# Substitutions in a nanobody against mRNA interferase RelE/StbE

The target was mRNA interferase RelE/StbE from Pseudomonadota.

Target sequence: MKTYELKFRKNALKEWNRLDATVRRQLSRKLMERLVEPRVESARLSDMPGCYKIKLVASGYRLIYQVIDGELVVLVIAIGKREADAAYRKAHIRLK

Starting nanobody, with each chain numbered sequentially: EVQLVESGGGLVQAGGSLRLSCVASGITIGNYIMAWYRQPPGNERDWVATILDDATALADSVKGRFTVSRDNAKNTLYLQMNSLEPEDTATYYCWDKQNRIWGQGTLVTVSS

Folding the sequences together gives this model.
Amino acid sequence: MKTYELKFRKNALKEWNRLDATVRRQLSRKLMERLVEPRVESARLSDMPGCYKIKLVASGYRLIYQVIDGELVVLVIAIGKREADAAYRKAHIRLK
Amino acid sequence: EVQLVESGGGLVQAGGSLRLSCVASGITIGNYIMAWYRQPPGNERDWVATILDDATALADSVKGRFTVSRDNAKNTLYLQMNSLEPEDTATYYCWDKQNRIWGQGTLVTVSS
Repeated sequence: MKTYELKFRKNALKEWNRLDATVRRQLSRKLMERLVEPRVESARLSDMPGCYKIKLVASGYRLIYQVIDGELVVLVIAIGKREADAAYRKAHIRLK
Repeated sequence: EVQLVESGGGLVQAGGSLRLSCVASGITIGNYIMAWYRQPPGNERDWVATILDDATALADSVKGRFTVSRDNAKNTLYLQMNSLEPEDTATYYCWDKQNRIWGQGTLVTVSS
């Protein structure tokens, strides 16, 4: 089983740095789990090929990442709260 | 200004252990995304390990042998390397993903 390297787009890193510690810790743990098996079918985003989501139900945060198999990379595209699909809109714009 | 200084490299016999340190100045590394890379002689830099908050990930080639950690009180990132093999011979760099800076590197030579 191959472990993927974690990378962040510049804007996603800024969003990460603004998270409170509890949310960041929760996302960190889920991200590290995804580095081992990043293609989770139930988390797949059908309108953004190769992209998947992590949801934190209690806080309402979502994180969008892209899986790049050729490079063994999981690339974090966007982080945001579920209100107005903020993370999805950001990811859609950033992937164009 | 941000600086990263690696230390702890040296010559070690195969099967041996070393602990590398990366001391950061100009930043607080607490929740920072930091990584270790290595550059074998004549080759490109390879990813070794990443630490994100308190979660870690290691490349397959070093899993089970290496551990990455940090000490926020000392503003220092560590790489514990056990069961070293000649293929681990490289210059080891710590990398600050946020500021996009490299340390100067510390050489590890593993002899058979």

All structures and effects reported here were predicted computationally and remain unverified by experiment.

## Round 1: I33L/R100E

Predicted binding under I33L/R100E was greatly improved. In CDR1, leucine rested against target F8 as isoleucine had. CDR3 position 100 only grazed target K10 before and after, although reversing its charge may have relieved repulsion. Binder L52 lost contact with target M32. These contacts did not explain so large a gain, and neither substitution could be credited alone. The variant became the current lead.

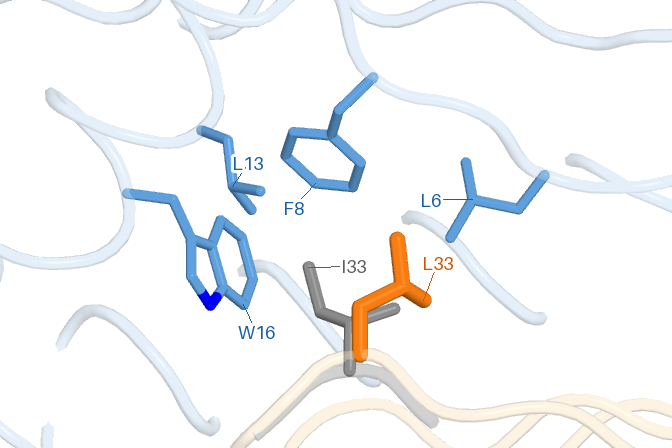
I33L beside target L6, F8, L13 and W16, with the old side chain gray, the new one orange and target residues blue. Only one of the repeated predictions is pictured each time, with dashes for its possible hydrogen bonds; the description keeps to bonds found in a majority of the models.

## Round 2: L52N/D53N

Introducing L52N/D53N gave much looser modelled binding. In CDR2, L52 had lain against target F8 and W16, while D53 skirted target A21, R24, R25 and S28. No reliable pose emerged, possibly because polar asparagine suited the aromatic patch poorly or a charge near the arginines was lost.

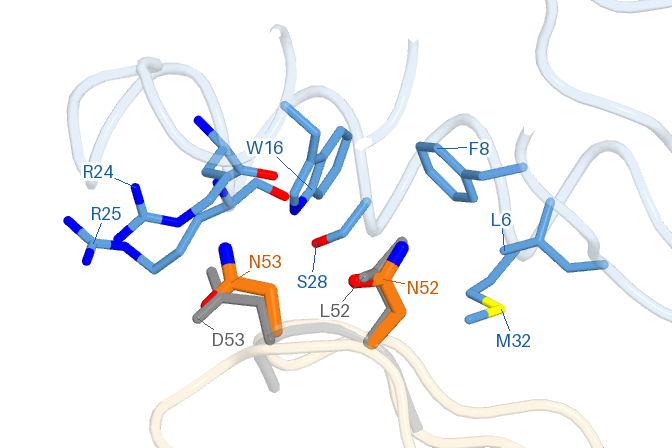
L52N/D53N overlaid on the earlier pose, near target F8, W16, R24 and R25.

## Round 3: T50V

According to the model, T50V likely had little effect on binding. Replacing a hydroxyl with a methyl firmed this CDR2 residue's marginal contact with target M32, but brought no clear benefit and was not kept.

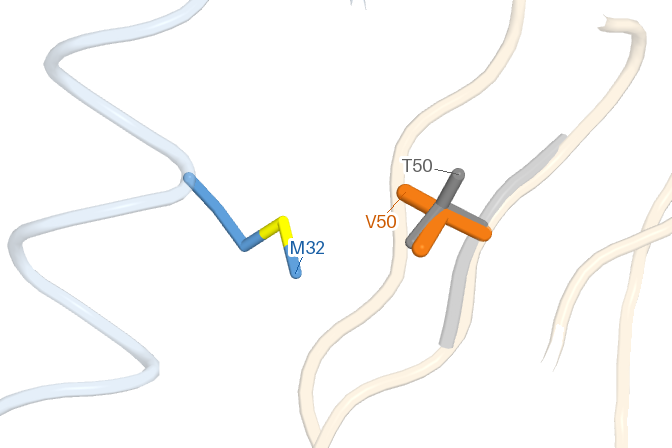
T50V beside target M32.

## Round 4: A55Q/A57Y

Predicted binding under A55Q/A57Y was severely impaired. In CDR2, A55 had fitted against target S28 and M32, and A57 had brushed target M32 and L35. The variant could not be placed with confidence, suggesting too little room for one or both larger side chains.

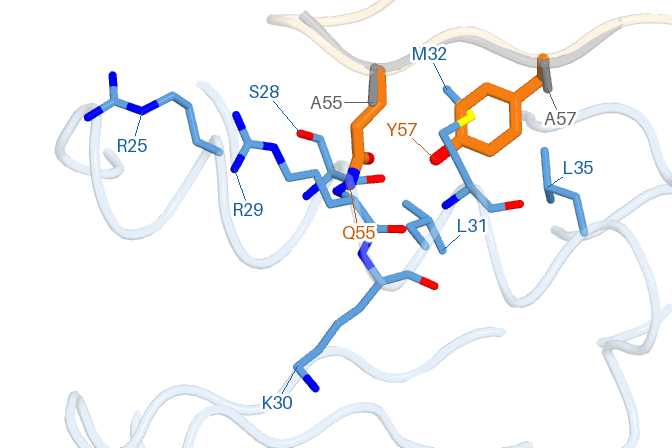
A55Q/A57Y overlaid on the earlier pose, near target S28, R29, M32 and L35.

## Round 5: N31D/L52I

With N31D/L52I, modelled binding became much looser. CDR1 position 31 went from a faint contact with target R24 to a salt bridge, and binder D53 gained bonds to target R24 and S28. Binder I52 retained target W16 but exchanged F8 for M32. Isoleucine branches closer to the backbone than leucine, and a poorer fit may have outweighed the polar gains.

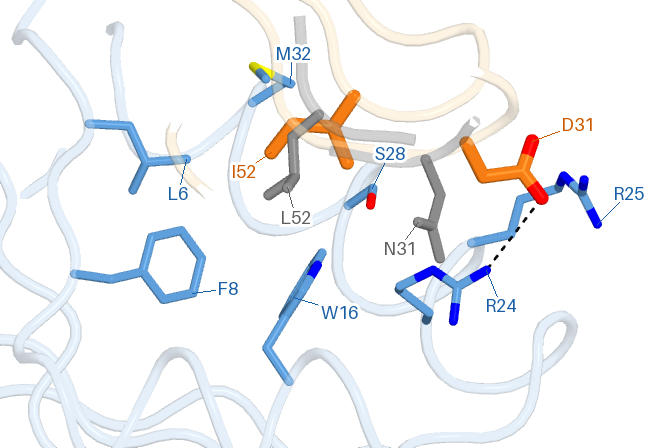
N31D/L52I among target F8, W16, R24 and M32.

## Round 6: A55V/Q98H

The model indicated that A55V/Q98H likely diminished binding sharply. Valine kept alanine's contacts with target S28 and M32. In CDR3, histidine preserved the hydrogen bond to target N17 but lost glutamine's packing against L13. That loss or crowding by valine may have been responsible, and added contacts from binder L52 and D53 did not compensate.

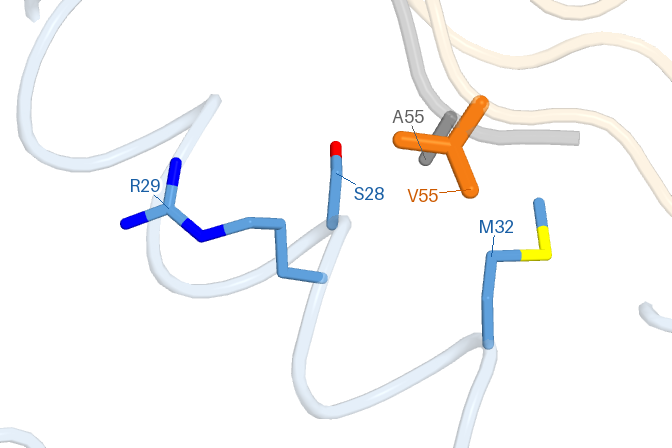
A55V beside target S28, R29 and M32.

## Round 7: T50Y/L52F

Computed binding under T50Y/L52F was greatly impaired. Binder T50 had lightly touched target M32, and L52 had met target F8 and W16. Two aromatic rings may have overfilled this space, since no dependable pose was found.

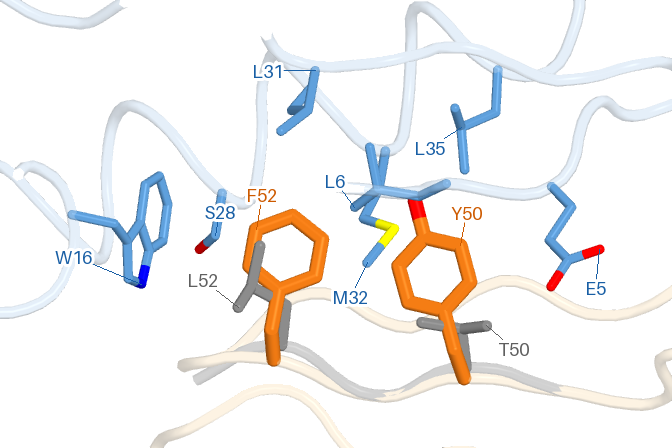
T50Y/L52F overlaid on the earlier pose, near target L6, W16, M32 and L35.

## Round 8: L52K/T56S

Introducing L52K/T56S led to far looser predicted binding, with no trustworthy pose. T56 in CDR2 had scarcely reached target M32, so the likelier cause was placing a charged lysine where leucine had covered target F8 and W16.

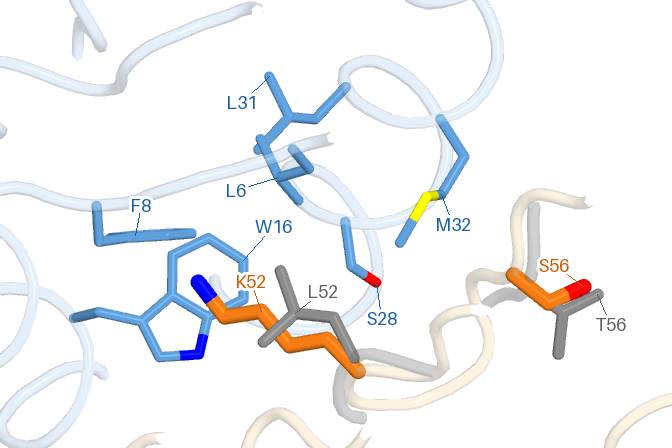
L52K/T56S overlaid on the earlier pose, near target F8, W16 and M32.

## Round 9: K97Q

By the model's account, K97Q likely enhanced binding. The CDR3 lysine had only skimmed target F8 and L13, whereas glutamine packed against target K7 and F8 and hydrogen-bonded to the F8 backbone. A neutral amide may have settled more readily beside the positive K7. The substitution joined I33L/R100E in the current lead.

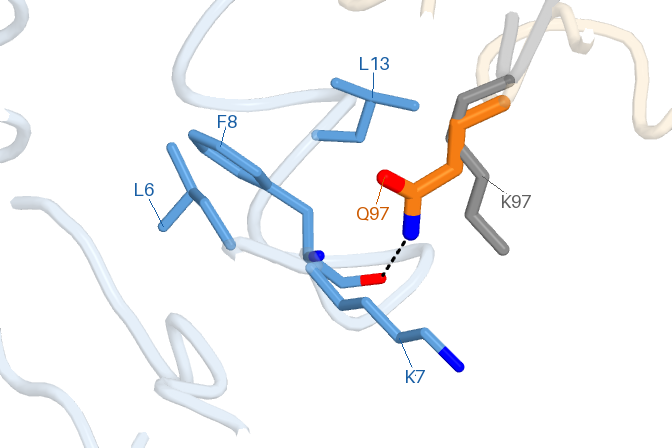
K97Q beside target L6, K7, F8 and L13.

## Round 10: A55G/Q98N

Predicted binding under A55G/Q98N was preserved. Glycine loosened the contacts with target S28 and M32, while asparagine maintained glutamine's interactions with target L13 and N17. Binder L52 picked up target M32, and binder Q97 traded target K7 for L13. The changes may have balanced out, and neither substitution was retained.

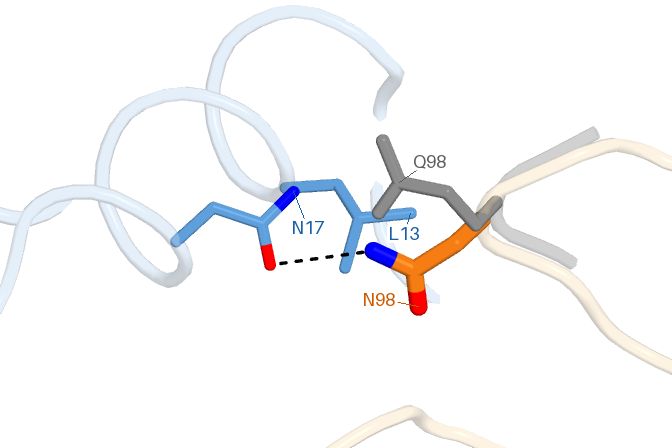
Q98N beside target L13 and N17.

## Round 11: N31D/Q98N

With N31D/Q98N, modelled binding held steady. Binder D31 formed a salt bridge with target R24, but N98 touched target L13 without bonding to N17, and binder Q97 lost target K7. Gains and losses plausibly cancelled, leaving the current lead in place.

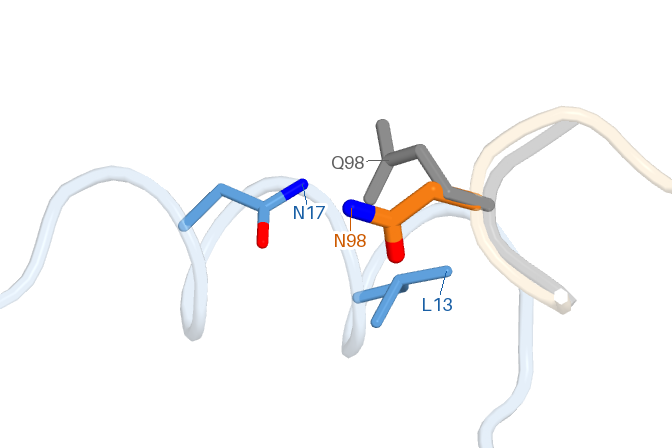
Q98N near target L13 and N17.

## Round 12: A55L/E100M

According to the model, A55L/E100M likely diminished binding. Leucine added target R29 to alanine's contacts with S28 and M32. In the current lead, E100 formed a salt bridge with target K10, whereas methionine made no lasting contact. Binder L52, Q97 and Q98 also lost some packing, so the missing charge or the added bulk could have been responsible.

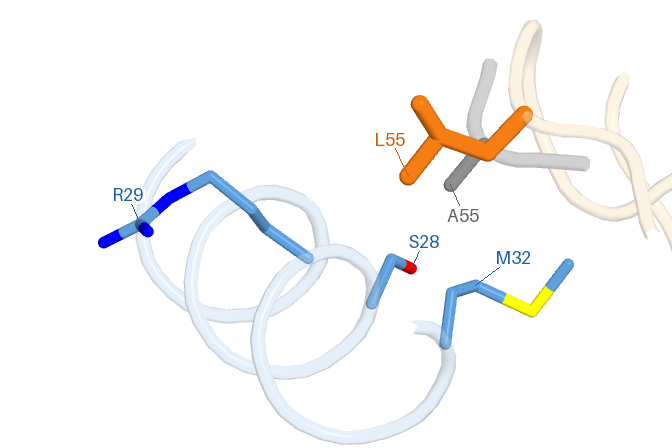
A55L beside target S28, R29 and M32.

## Round 13: L52Y

Expected binding under L52Y was severely impaired. Leucine had nestled among target F8, W16 and S28, but tyrosine yielded no reliable pose. This isolated substitution suggested that the site could not accommodate a large, rigid ring.

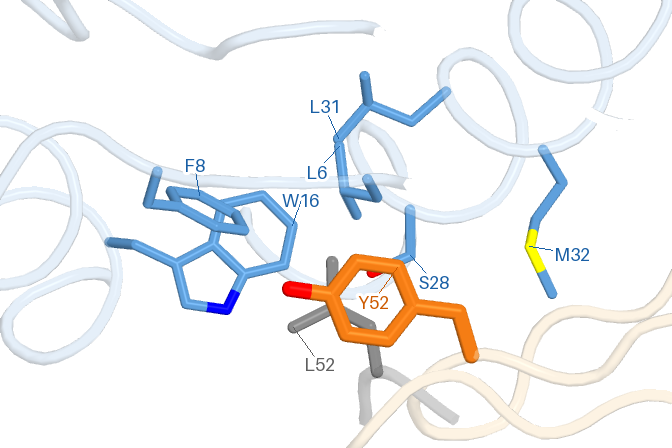
L52Y overlaid on the earlier pose, near target F8, W16 and S28.

## Round 14: L52S

Introducing L52S produced much looser predicted binding. Serine hydrogen-bonded to target S28 but gave up F8 and W16. Binder Q97 also lost target K7 and its bond to the F8 backbone, and Q98 lost target L13. A small polar group apparently could not replace leucine's hydrophobic bulk.

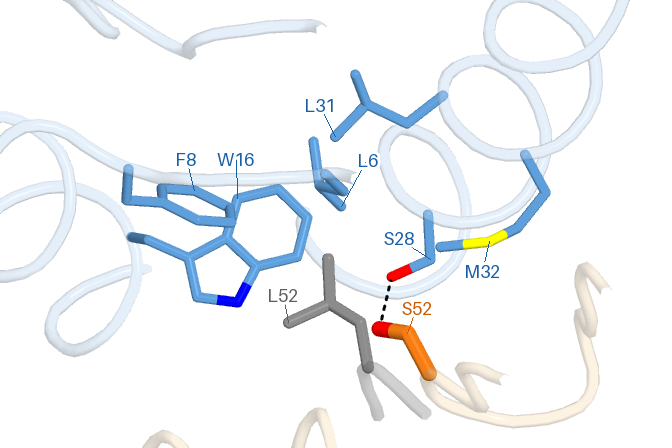
L52S among target F8, W16, S28 and M32.

## Round 15: D53E/Q97R

The model indicated that D53E/Q97R likely enhanced binding. Binder D53 had hydrogen-bonded to the backbone of target R25. The longer glutamate lay along target R24, R25 and S28 and formed a salt bridge with R24. Binder R97 kept the bond to the target F8 backbone, shifting its packing from K7 and F8 to L13. Greater reach at either position may have helped, and both substitutions entered the current lead.

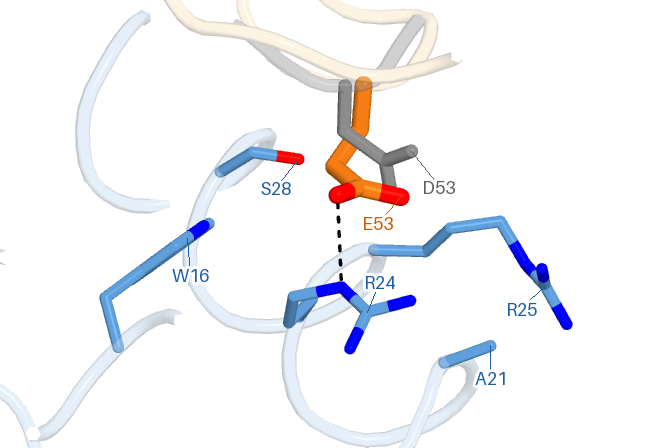
D53E beside target R24, R25 and S28.

## Round 16: L52I/E53M

Computed binding under L52I/E53M was greatly impaired, and the pose became uncertain. The pair reshaped the side chain facing target F8, W16 and S28 and removed the charge paired with target R24. Either change could have unseated CDR2.

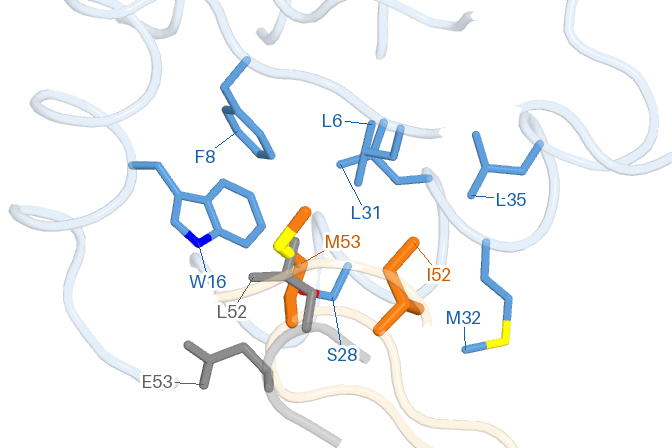
L52I/E53M overlaid on the earlier pose, near target F8, W16, S28 and M32.

## Round 17: N31D

With N31D alone, predicted binding stayed level. Asparagine had grazed target R24, and aspartate made no stable contact, perhaps because binder E53 already engaged that arginine. The substitution was not kept. Its neutrality, although in a different background, pointed to L52I as the liability in round 5.

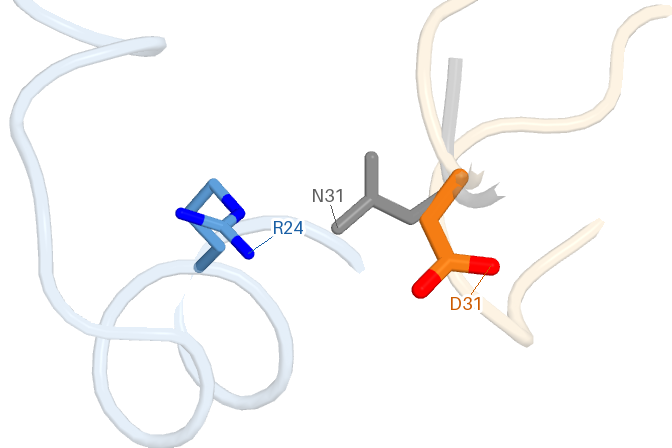
N31D near target R24.

## Round 18: L33M/D54N

By the model's account, L33M/D54N likely weakened binding by a wide margin. Position 33 left target F8 for E5, L6 and L35. CDR2 position 54 lost its salt bridge with target R29 and merely brushed R25. The pose shifted, and framework residues Y37 and W47 lost some packing along target T3 to E5. One or both original side chains may have held the nanobody in register.

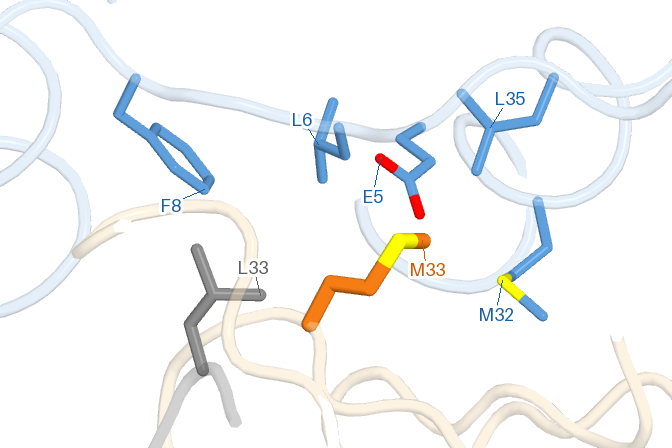
L33M among target E5, L6, F8 and L35.

## Round 19: N31F/L58G

Predicted binding under N31F/L58G was essentially preserved. Phenylalanine expanded a faint contact with target R24 into packing against W16, N17 and R24, while CDR2 position 58 stayed marginal to target T3. Lost packing by binder E53, D60 and K63 may have offset the gain, and the pair was not adopted.

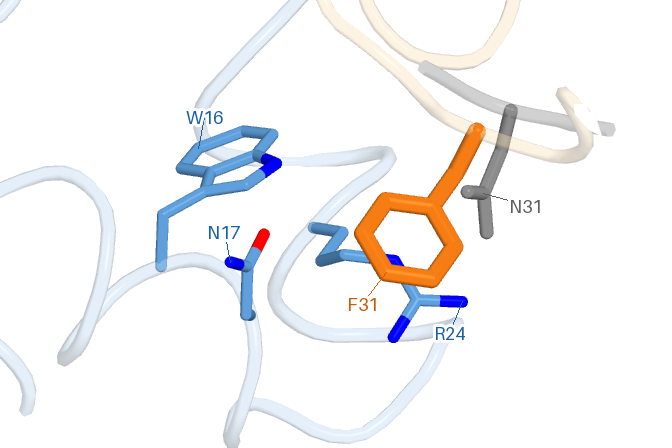
N31F beside target W16, N17 and R24.

## Final design: I33L/D53E/K97R/R100E

The best design came from round 15. It had a confidently modelled interface and was predicted to bind far better than the starting nanobody.

Final sequence: EVQLVESGGGLVQAGGSLRLSCVASGITIGNYLMAWYRQPPGNERDWVATILEDATALADSVKGRFTVSRDNAKNTLYLQMNSLEPEDTATYYCWDRQNEIWGQGTLVTVSS

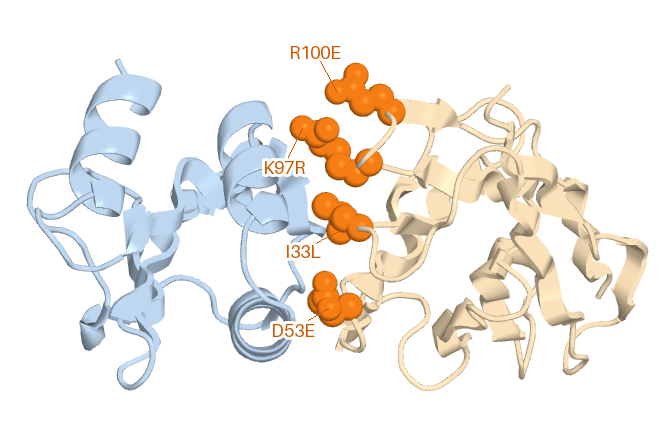
The final complex, with the target pale blue, the binder pale orange and side chains that differ from the start as orange spheres.

The predictions favored a hydrophobic center, with binder L33 against target F8 and binder L52 among target F8, W16 and S28. Position 52 appeared especially demanding: every variant replacing its leucine fared far worse, although only tyrosine and serine were tested alone.

Around this center, they favored acidic binder residues facing target bases: E53 with R24, D54 with R29 and, less consistently, E100 near K10. CDR3 was best served by long polar side chains, with glutamine or arginine at 97 bonding to the target F8 backbone and Q98 spanning target L13 and N17. Framework Y37, W47, D60 and K63 held target K2 to E5 but were never varied.

The predictions argued against enlarging binder A55, adding aromatic bulk at 50 or 57, and neutralizing the acidic positions, though these changes were seen only in paired substitutions. Extra contacts from binder position 31 or V50 brought no evident advantage.